Researcher: The target is the chemotaxis protein CheY from Idiomarinaceae: MRKVLIADDDFISLEVLKAMLANFEVSILTAMTGEEALNLAGEAPVLIFLDYEMPDMSGAEVCQELRQSDMHKNTPVIAITSHQSASEMSACREAGMNATLHKPVSPEALSELMTEYL

The starting minibinder is: MPGVTKDEAAALAKRVEALVREIKGLPGRSAEQDQEIFDPLMPVADFNGMIGNPAFRKLSPEEQQLHLDEAAEDIEAGIATLERIIRELRAQ

Folding the sequences together gives this model.
Amino acid sequence: MRKVLIADDDFISLEVLKAMLANFEVSILTAMTGEEALNLAGEAPVLIFLDYEMPDMSGAEVCQELRQSDMHKNTPVIAITSHQSASEMSACREAGMNATLHKPVSPEALSELMTEYL
Amino acid sequence: MPGVTKDEAAALAKRVEALVREIKGLPGRSAEQDQEIFDPLMPVADFNGMIGNPAFRKLSPEEQQLHLDEAAEDIEAGIATLERIIRELRAQ
């Protein structure tokens, strides 16, 4: 079963996204820090959701690290954010993130992303 | 003599998190109960999104209070659901 990685330091946000993903035929890897997300990326997830604001690393910084490896050179990486400043959007684009989702994540927006990237 | 404060609503949101963590530590959940656990999460996610949004700060105090009261009411309903699930799990 294909693996999806989700990373967010907020318990509620993780549980909401995990529940929404349960409607798809995927195995879910969960991380609460950027470092944990990088460790779990070694399990070869095919789609990665990263909260932008995490205590140790931003989602963009995690994506920059992922793009340094052959394994995740092209893996779809989705930023999850509570707001979109111009600097945040620029950082996500420069790190090579593929799309963004606004919190709270709507089932419709998630379904569209899953159709596009999975 | 205020309505629900932001801090009080945040405390209710933290109560939901604590209850969900408690449920996940209890064995014997049915698929139906697993489905019911996630409905209470949405009002908390909505509240957290609302207070983090700069647009909320720009609302009048009266409008802010209306949203806080509504959020607290929705979160409290979720707490009641989660407390019921805990009672069911502990009774089996």

Modeller: All structures and effects on binding here are computed estimates, untested by experiment.

Researcher: Relative to the starting design, is the R21->M/M42->L variant a tighter or a looser binder?

Modeller: Looser, by prediction. In the starting binder, R21 on helix 1 rests against target F11, and M42 on helix 2 against target V16. The variant has no reliable bound arrangement, so its contacts cannot tell us which mutation is responsible.

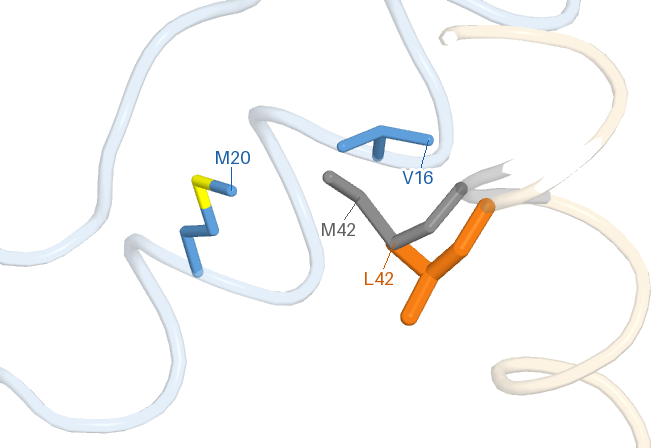
M42->L near target V16 and M20, with the old side chain gray, the new one orange and target residues blue. Dashes in these pictures mark polar contacts in a single prediction; the text follows the consensus of the predictions, so the two can differ.

Researcher: If M42->V goes into the binder, is the complex more or less stable?

Modeller: Less stable in the model. Methionine reaches target V16, whereas valine keeps no consistent contact with the target. Both are hydrophobic, but valine may be too short to span the gap.

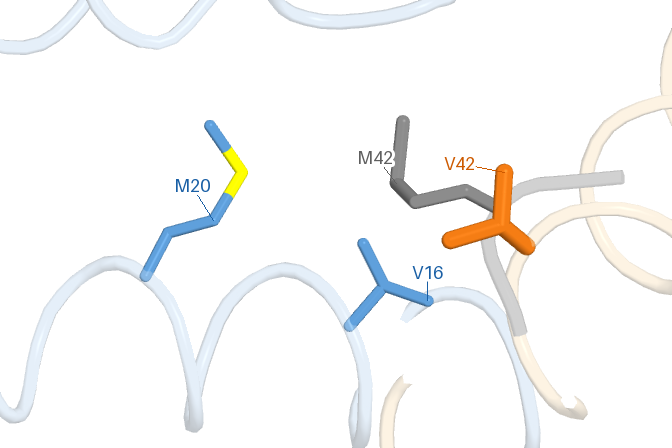
M42->V beside target V16 and M20.

Researcher: With L41->F, would you call the result a stronger or weaker binder?

Modeller: Much weaker, as predicted. Binder L41 on helix 2 nestles among I12, E15 and V16 of a target helix. With phenylalanine, no dependable complex emerges, suggesting that a broad, rigid ring fits this space poorly.

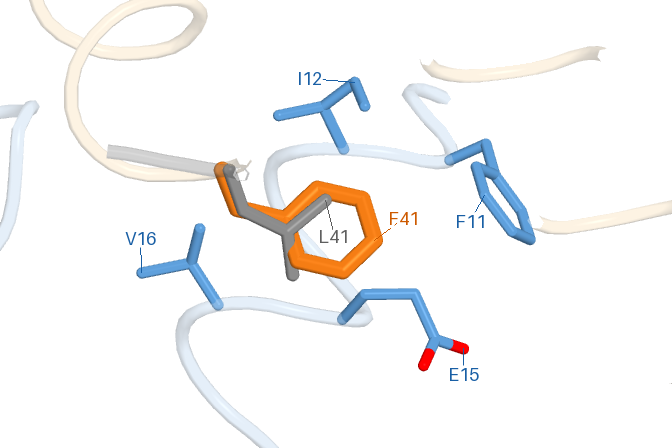
L41->F overlaid on the earlier design's pose, with target F11, I12, E15 and V16.

Researcher: What does L41->F/M42->I do to affinity?

Modeller: It sharply reduces predicted affinity. Both original side chains touch target V16, and the variant cannot be placed with confidence. Phenylalanine alone is already damaging, and isoleucine next door does not rescue it.

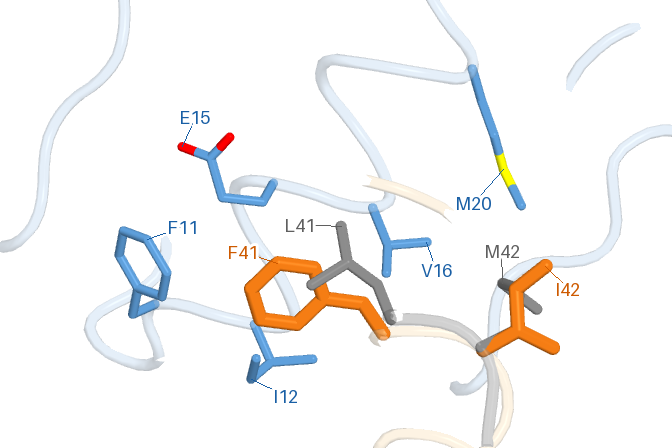
L41->F/M42->I overlaid on the earlier pose, with target F11, I12, E15, V16 and M20.

Researcher: What is the impact of D46->L on binding strength?

Modeller: Computed binding strength decreases. Position 46 on binder helix 2 only grazes target P104 with either side chain, so the added hydrophobic surface finds little to cover. Binder L41 also loses contact with target I12, which may explain the decline.

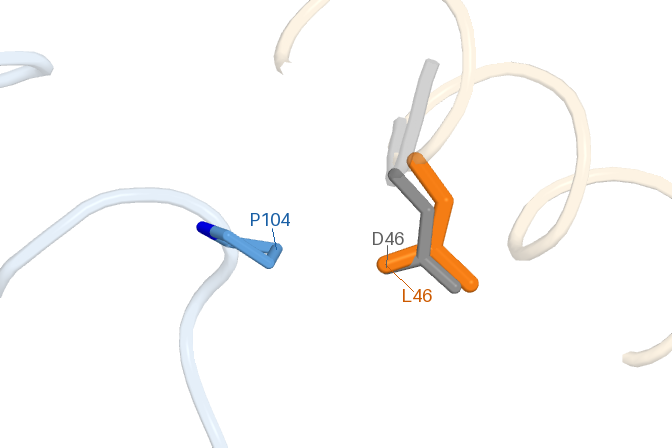
D46->L beside target P104.

Researcher: Is the F38->L/D46->N design tighter or looser than the running best?

Modeller: Neither; predicted affinity is about the same. On binder helix 2, F38 touches target A19, while L38 meets V16, A19 and M20. Binder N46 skims target P104 as aspartate does, and binder Q35 gains a hydrogen bond to target N23. These additions bring no clear benefit, so the starting design remains the running best.

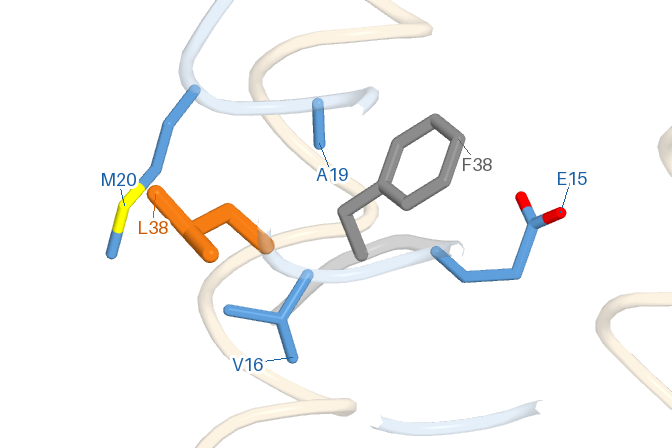
F38->L with target E15, V16, A19 and M20.

Researcher: Does G49->A make the complex more or less stable?

Modeller: More stable, by prediction, and this design becomes the running best. Glycine at this point in binder helix 2 has no lasting target contact, while alanine sets its methyl group against P104 in a target loop. Alanine also favors a helix more than glycine does, so both packing and a steadier backbone may contribute.

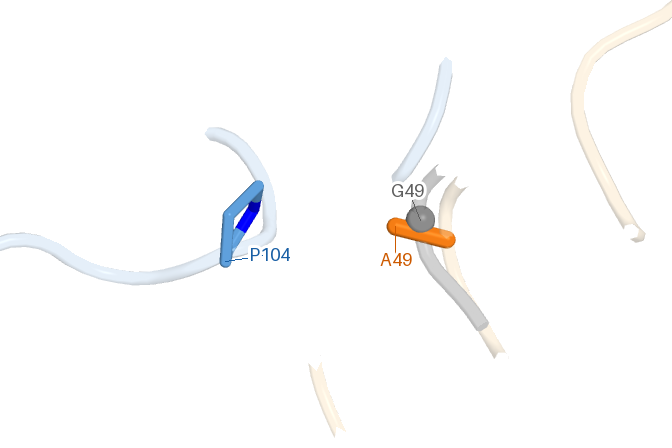
G49->A beside target P104.

Researcher: Does adding F38->W/L41->I give a stronger or weaker binder?

Modeller: A far weaker one in the model. In the running best, binder F38 covers target V16, A19 and M20, and binder L41 covers target I12, E15 and V16. The variant finds no convincing pose. Tryptophan's bulk or isoleucine's branching near the backbone could spoil the fit, but their effects are not separated.

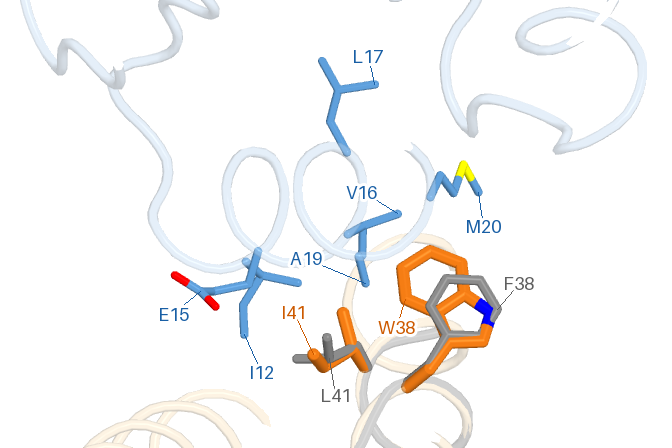
F38->W/L41->I overlaid on the earlier pose, with target I12, E15, V16, A19 and M20.

Researcher: What does R21->G/V44->M do to affinity?

Modeller: It greatly reduces expected affinity. Binder R21 lies against target F11, and V44 on binder helix 2 against target I12; after the mutations, the binding geometry is uncertain. Glycine removes a packing side chain and may loosen helix 1, while methionine may crowd a space that suits valine.

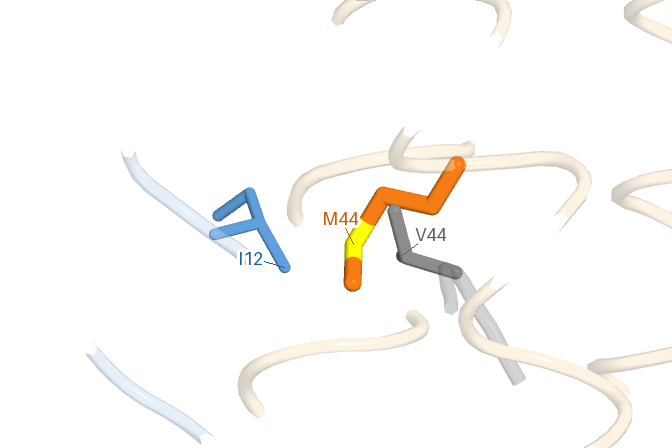
V44->M beside target I12.

Researcher: How does P40->A/N53->D affect binding strength?

Modeller: Predicted binding strength increases greatly, and both mutations enter the running best. Neither binder position holds a steady target contact before or after, so contacts do not explain the gain. Replacing proline may regularize helix 2, and aspartate in the binder loop may alter longer-range electrostatics, but neither mutation is tested alone.

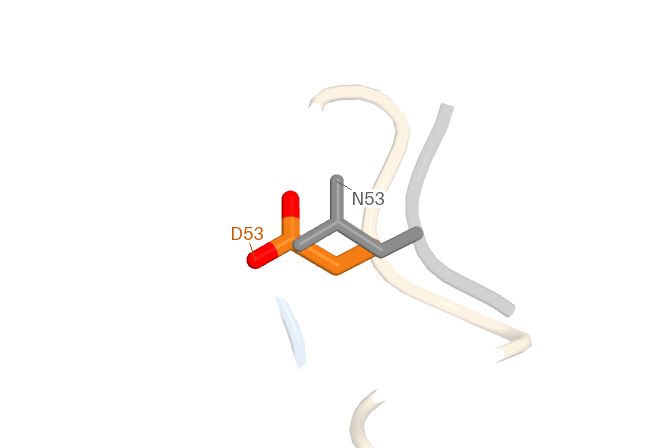
N53->D, with no target residue close enough to be drawn.

Researcher: Is the F38->L/G78->A design a tighter or a looser binder?

Modeller: Tighter, as modelled, and it becomes the running best. Binder L38 keeps phenylalanine's contacts with target A19 and M20 and adds V16. Position 78 on binder helix 4 stays out of the interface, though alanine may steady that helix.

Contacts also shift along helix 2. Binder A45 gains target I12 and S13, and binder D46 settles against target P104, while binder L41, M42 and A49 let go of target E15, V16 and P104, respectively. The credit belongs to the pair of mutations, since neither is isolated.

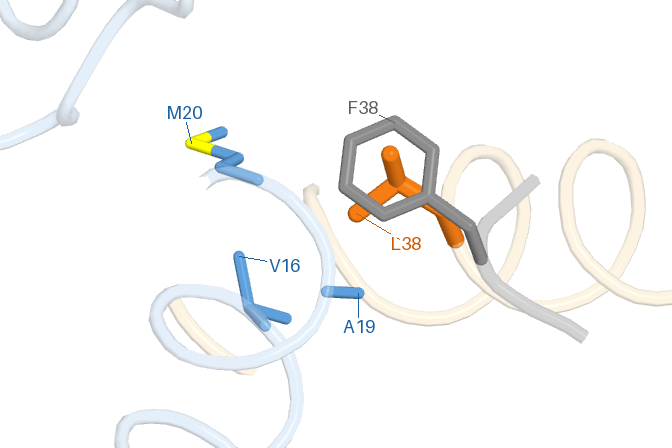
F38->L with target V16, A19 and M20.

Researcher: If E17->L/A55->L goes in, is the complex more or less stable?

Modeller: Far less stable, by prediction. E17 on binder helix 1 lies against target F11 and I12, while A55 on binder helix 3 has no regular target partner. The variant yields no trustworthy pose, leaving the cause open. Glutamate can pack through its carbon chain with its charge exposed to water, so hydrophobic neighbors need not call for leucine.

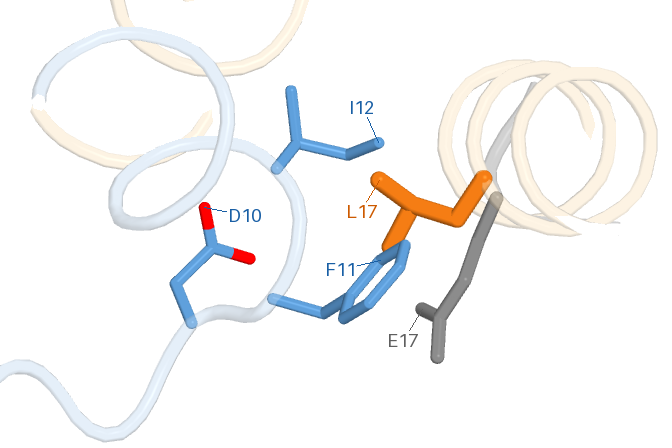
E17->L overlaid on the earlier pose, with target D10, F11 and I12.

Researcher: Would you call the A49->L/A55->G design stronger or weaker?

Modeller: Weaker in the prediction. Binder A49 now touches target K103; leucine reaches both K103 and P104, and binder L41 picks up target V16. Binder position 55 remains out of contact. The extra packing does not explain a loss, but glycine may destabilize helix 3 enough to outweigh it.

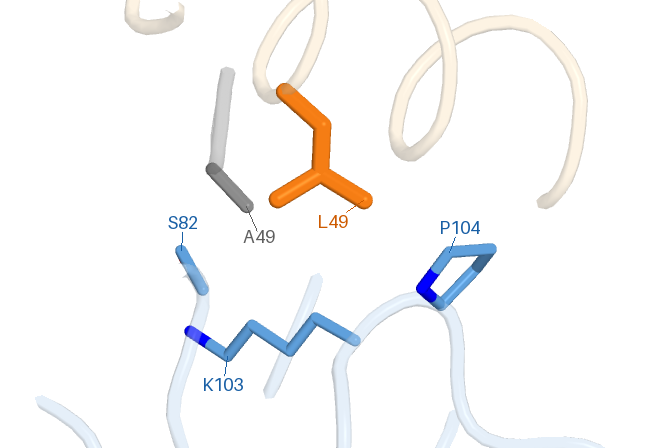
A49->L with target S82, K103 and P104.

Researcher: What happens to affinity with L41->I/A49->R?

Modeller: Computed affinity falls steeply. Binder position 41 trades target I12 for E15 and V16. At binder position 49, arginine merely brushes target S82 and K103, where alanine sits against K103, and binder D46 loses its packing with target P104. Either the altered packing or a positive charge near that lysine could be costly.

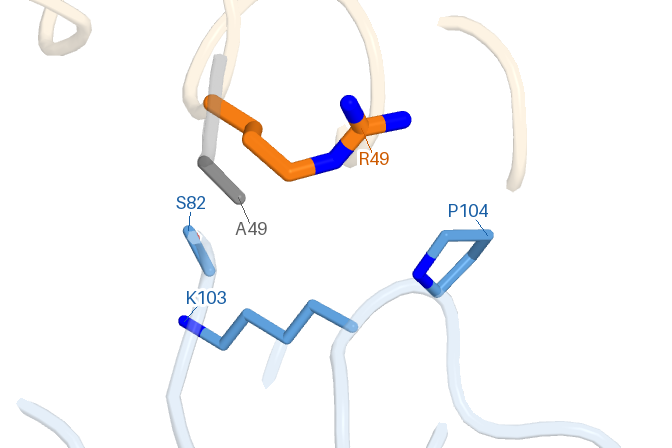
A49->R with target S82, K103 and P104.

Researcher: What is the impact of D46->M/N48->R on binding strength?

Modeller: Predicted binding strength decreases greatly. N48 on binder helix 2 touches target D10 and hydrogen-bonds to it; arginine keeps the contact and forms a salt bridge instead. Binder M46 only skims target P104, against which aspartate rests. Binder L41 gains target E15 and V16, and binder M42 also gains V16, but binder L38 loses target M20 and binder A45 loses target I12 and S13. The longer side chains may displace the helix at a cost the salt bridge cannot repay.

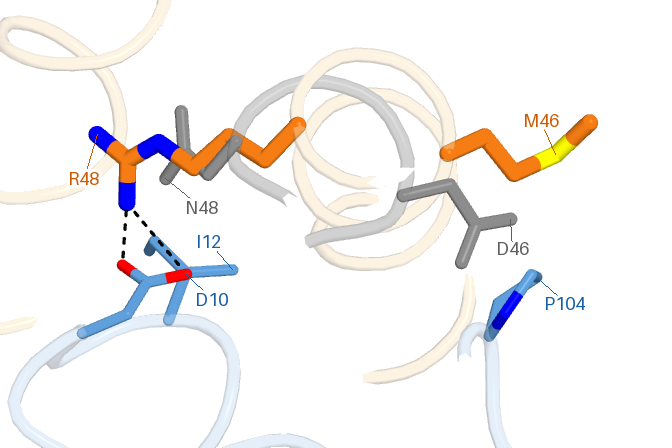
D46->M/N48->R with target D10, I12 and P104.

Researcher: Relative to the running best, is V16->Y/D53->L in the binder tighter or looser?

Modeller: Much looser, by prediction. The binder's own V16, on helix 1, lightly touches target I12, and its loop residue D53 just reaches target S82. No reliable complex is found for the variant. Tyrosine may be too bulky there, or the loop may miss its charge.

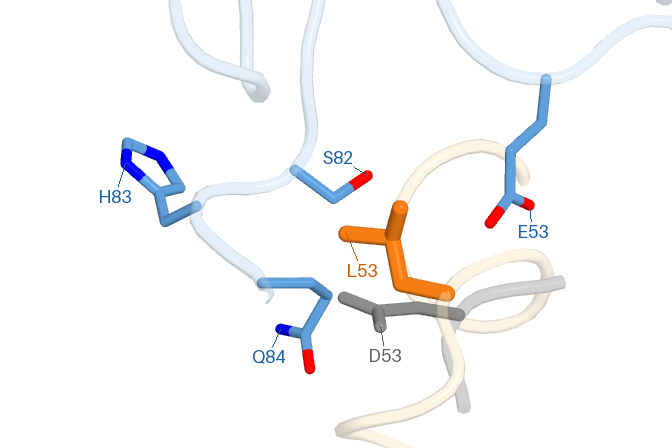
Binder D53->L overlaid on the earlier pose, with target E53, S82, H83 and Q84.

Researcher: With A49->S/D53->L, is the complex more or less stable?

Modeller: About equally stable in the model, so the running best stays. Binder S49 exchanges alanine's packing against target K103 for a hydrogen bond to target S82, and binder L53 meets S82 more fully than aspartate does. Tolerance of leucine here points toward tyrosine as the previous design's problem, although serine could be compensating.

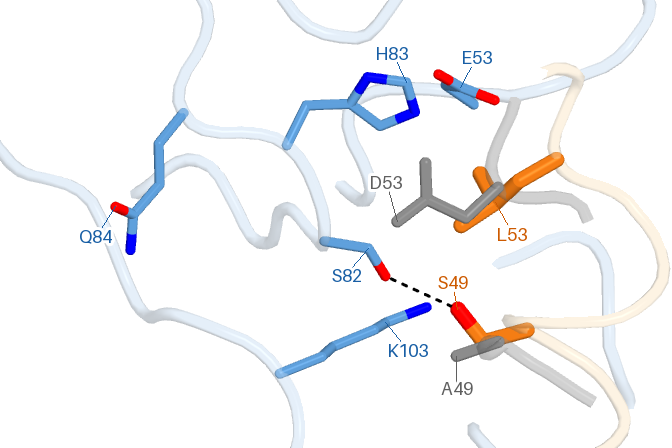
Binder A49->S/D53->L with target E53, S82, H83, Q84 and K103.

Researcher: Does L41->R make a stronger or weaker binder?

Modeller: A much weaker one, as predicted. Leucine sits against target I12, and with arginine the binder has no well-defined placement. A long, charged side chain is probably hard to accommodate against this hydrophobic patch.

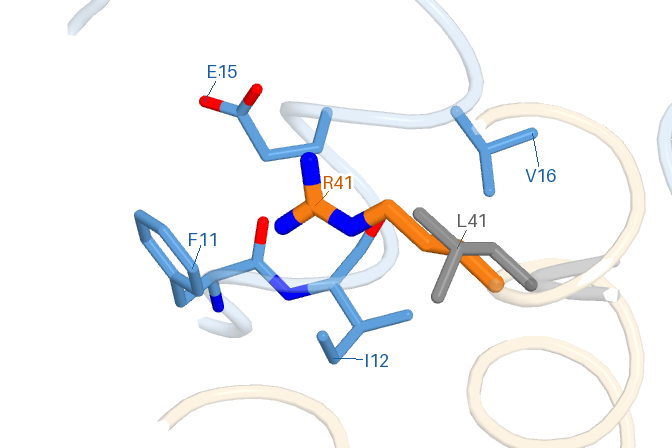
L41->R overlaid on the earlier pose, with target F11, I12, E15 and V16.

Researcher: What does L41->F do to affinity in the current running best?

Modeller: It strongly reduces predicted affinity, as it does in the starting design. Leucine's contact with target I12 gives way to an unresolved binding mode. Hydrophobicity alone seems insufficient here, and shape probably matters too.

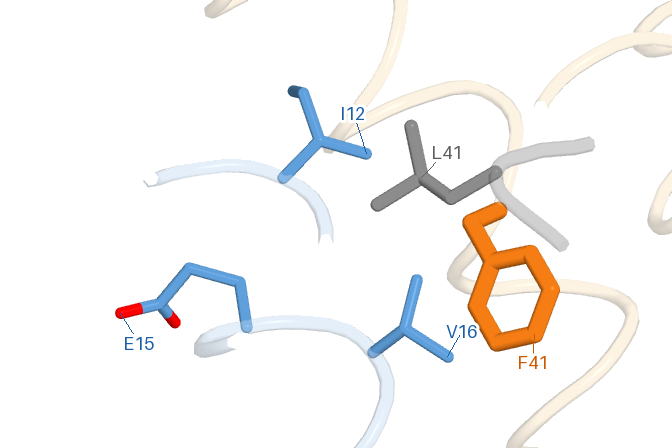
L41->F with target I12, E15 and V16.

Researcher: Which design is best overall?

Modeller: The one carrying F38->L/P40->A/G49->A/N53->D/G78->A, which has a confidently modelled interface and is predicted to bind far better than the start: MPGVTKDEAAALAKRVEALVREIKGLPGRSAEQDQEILDALMPVADFNAMIGDPAFRKLSPEEQQLHLDEAAEDIEAAIATLERIIRELRAQ

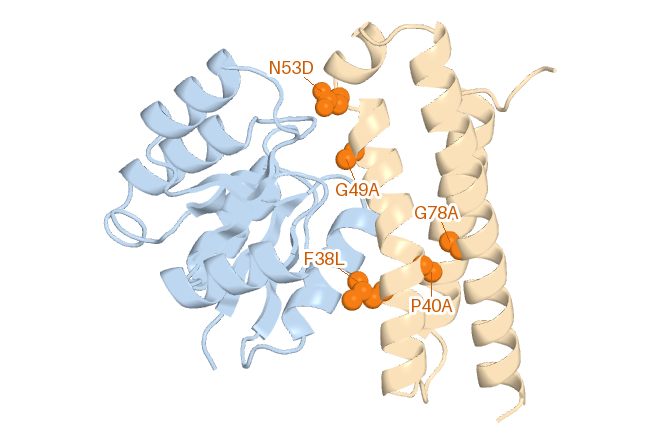
The whole final complex, with the target pale blue, the binder pale orange and side chains that differ from the start as orange spheres.

Researcher: What does this target want from a binder?

Modeller: The predictions favor closely fitted packing along the target helix from F11 to M20. On binder helix 1, E17, V20 and R21 gather around target F11, and K24 forms a salt bridge with target E15. On binder helix 2, small to medium hydrophobic side chains do the work: L41, V44 and A45 meet target I12, L38 spans target V16, A19 and M20, and M42 reaches target M20. Leucine is favored over every replacement tried at 41, and methionine over valine at 42.

Toward the target loops, the predictions favor compact residues: binder N48 hydrogen-bonding to target D10, binder D46 against target P104, and binder A49 against target K103, with serine at 49 tolerated alongside D53->L. They also favor designs with alanine replacing helical glycine or proline, though only G49->A is isolated.

They disfavor phenylalanine or arginine at binder position 41, leucine at 46, and the combinations that put glycine into helices or bulkier residues along the interface. An extra contact or salt bridge is no assurance of better predicted binding, especially when packing against target I12 is lost.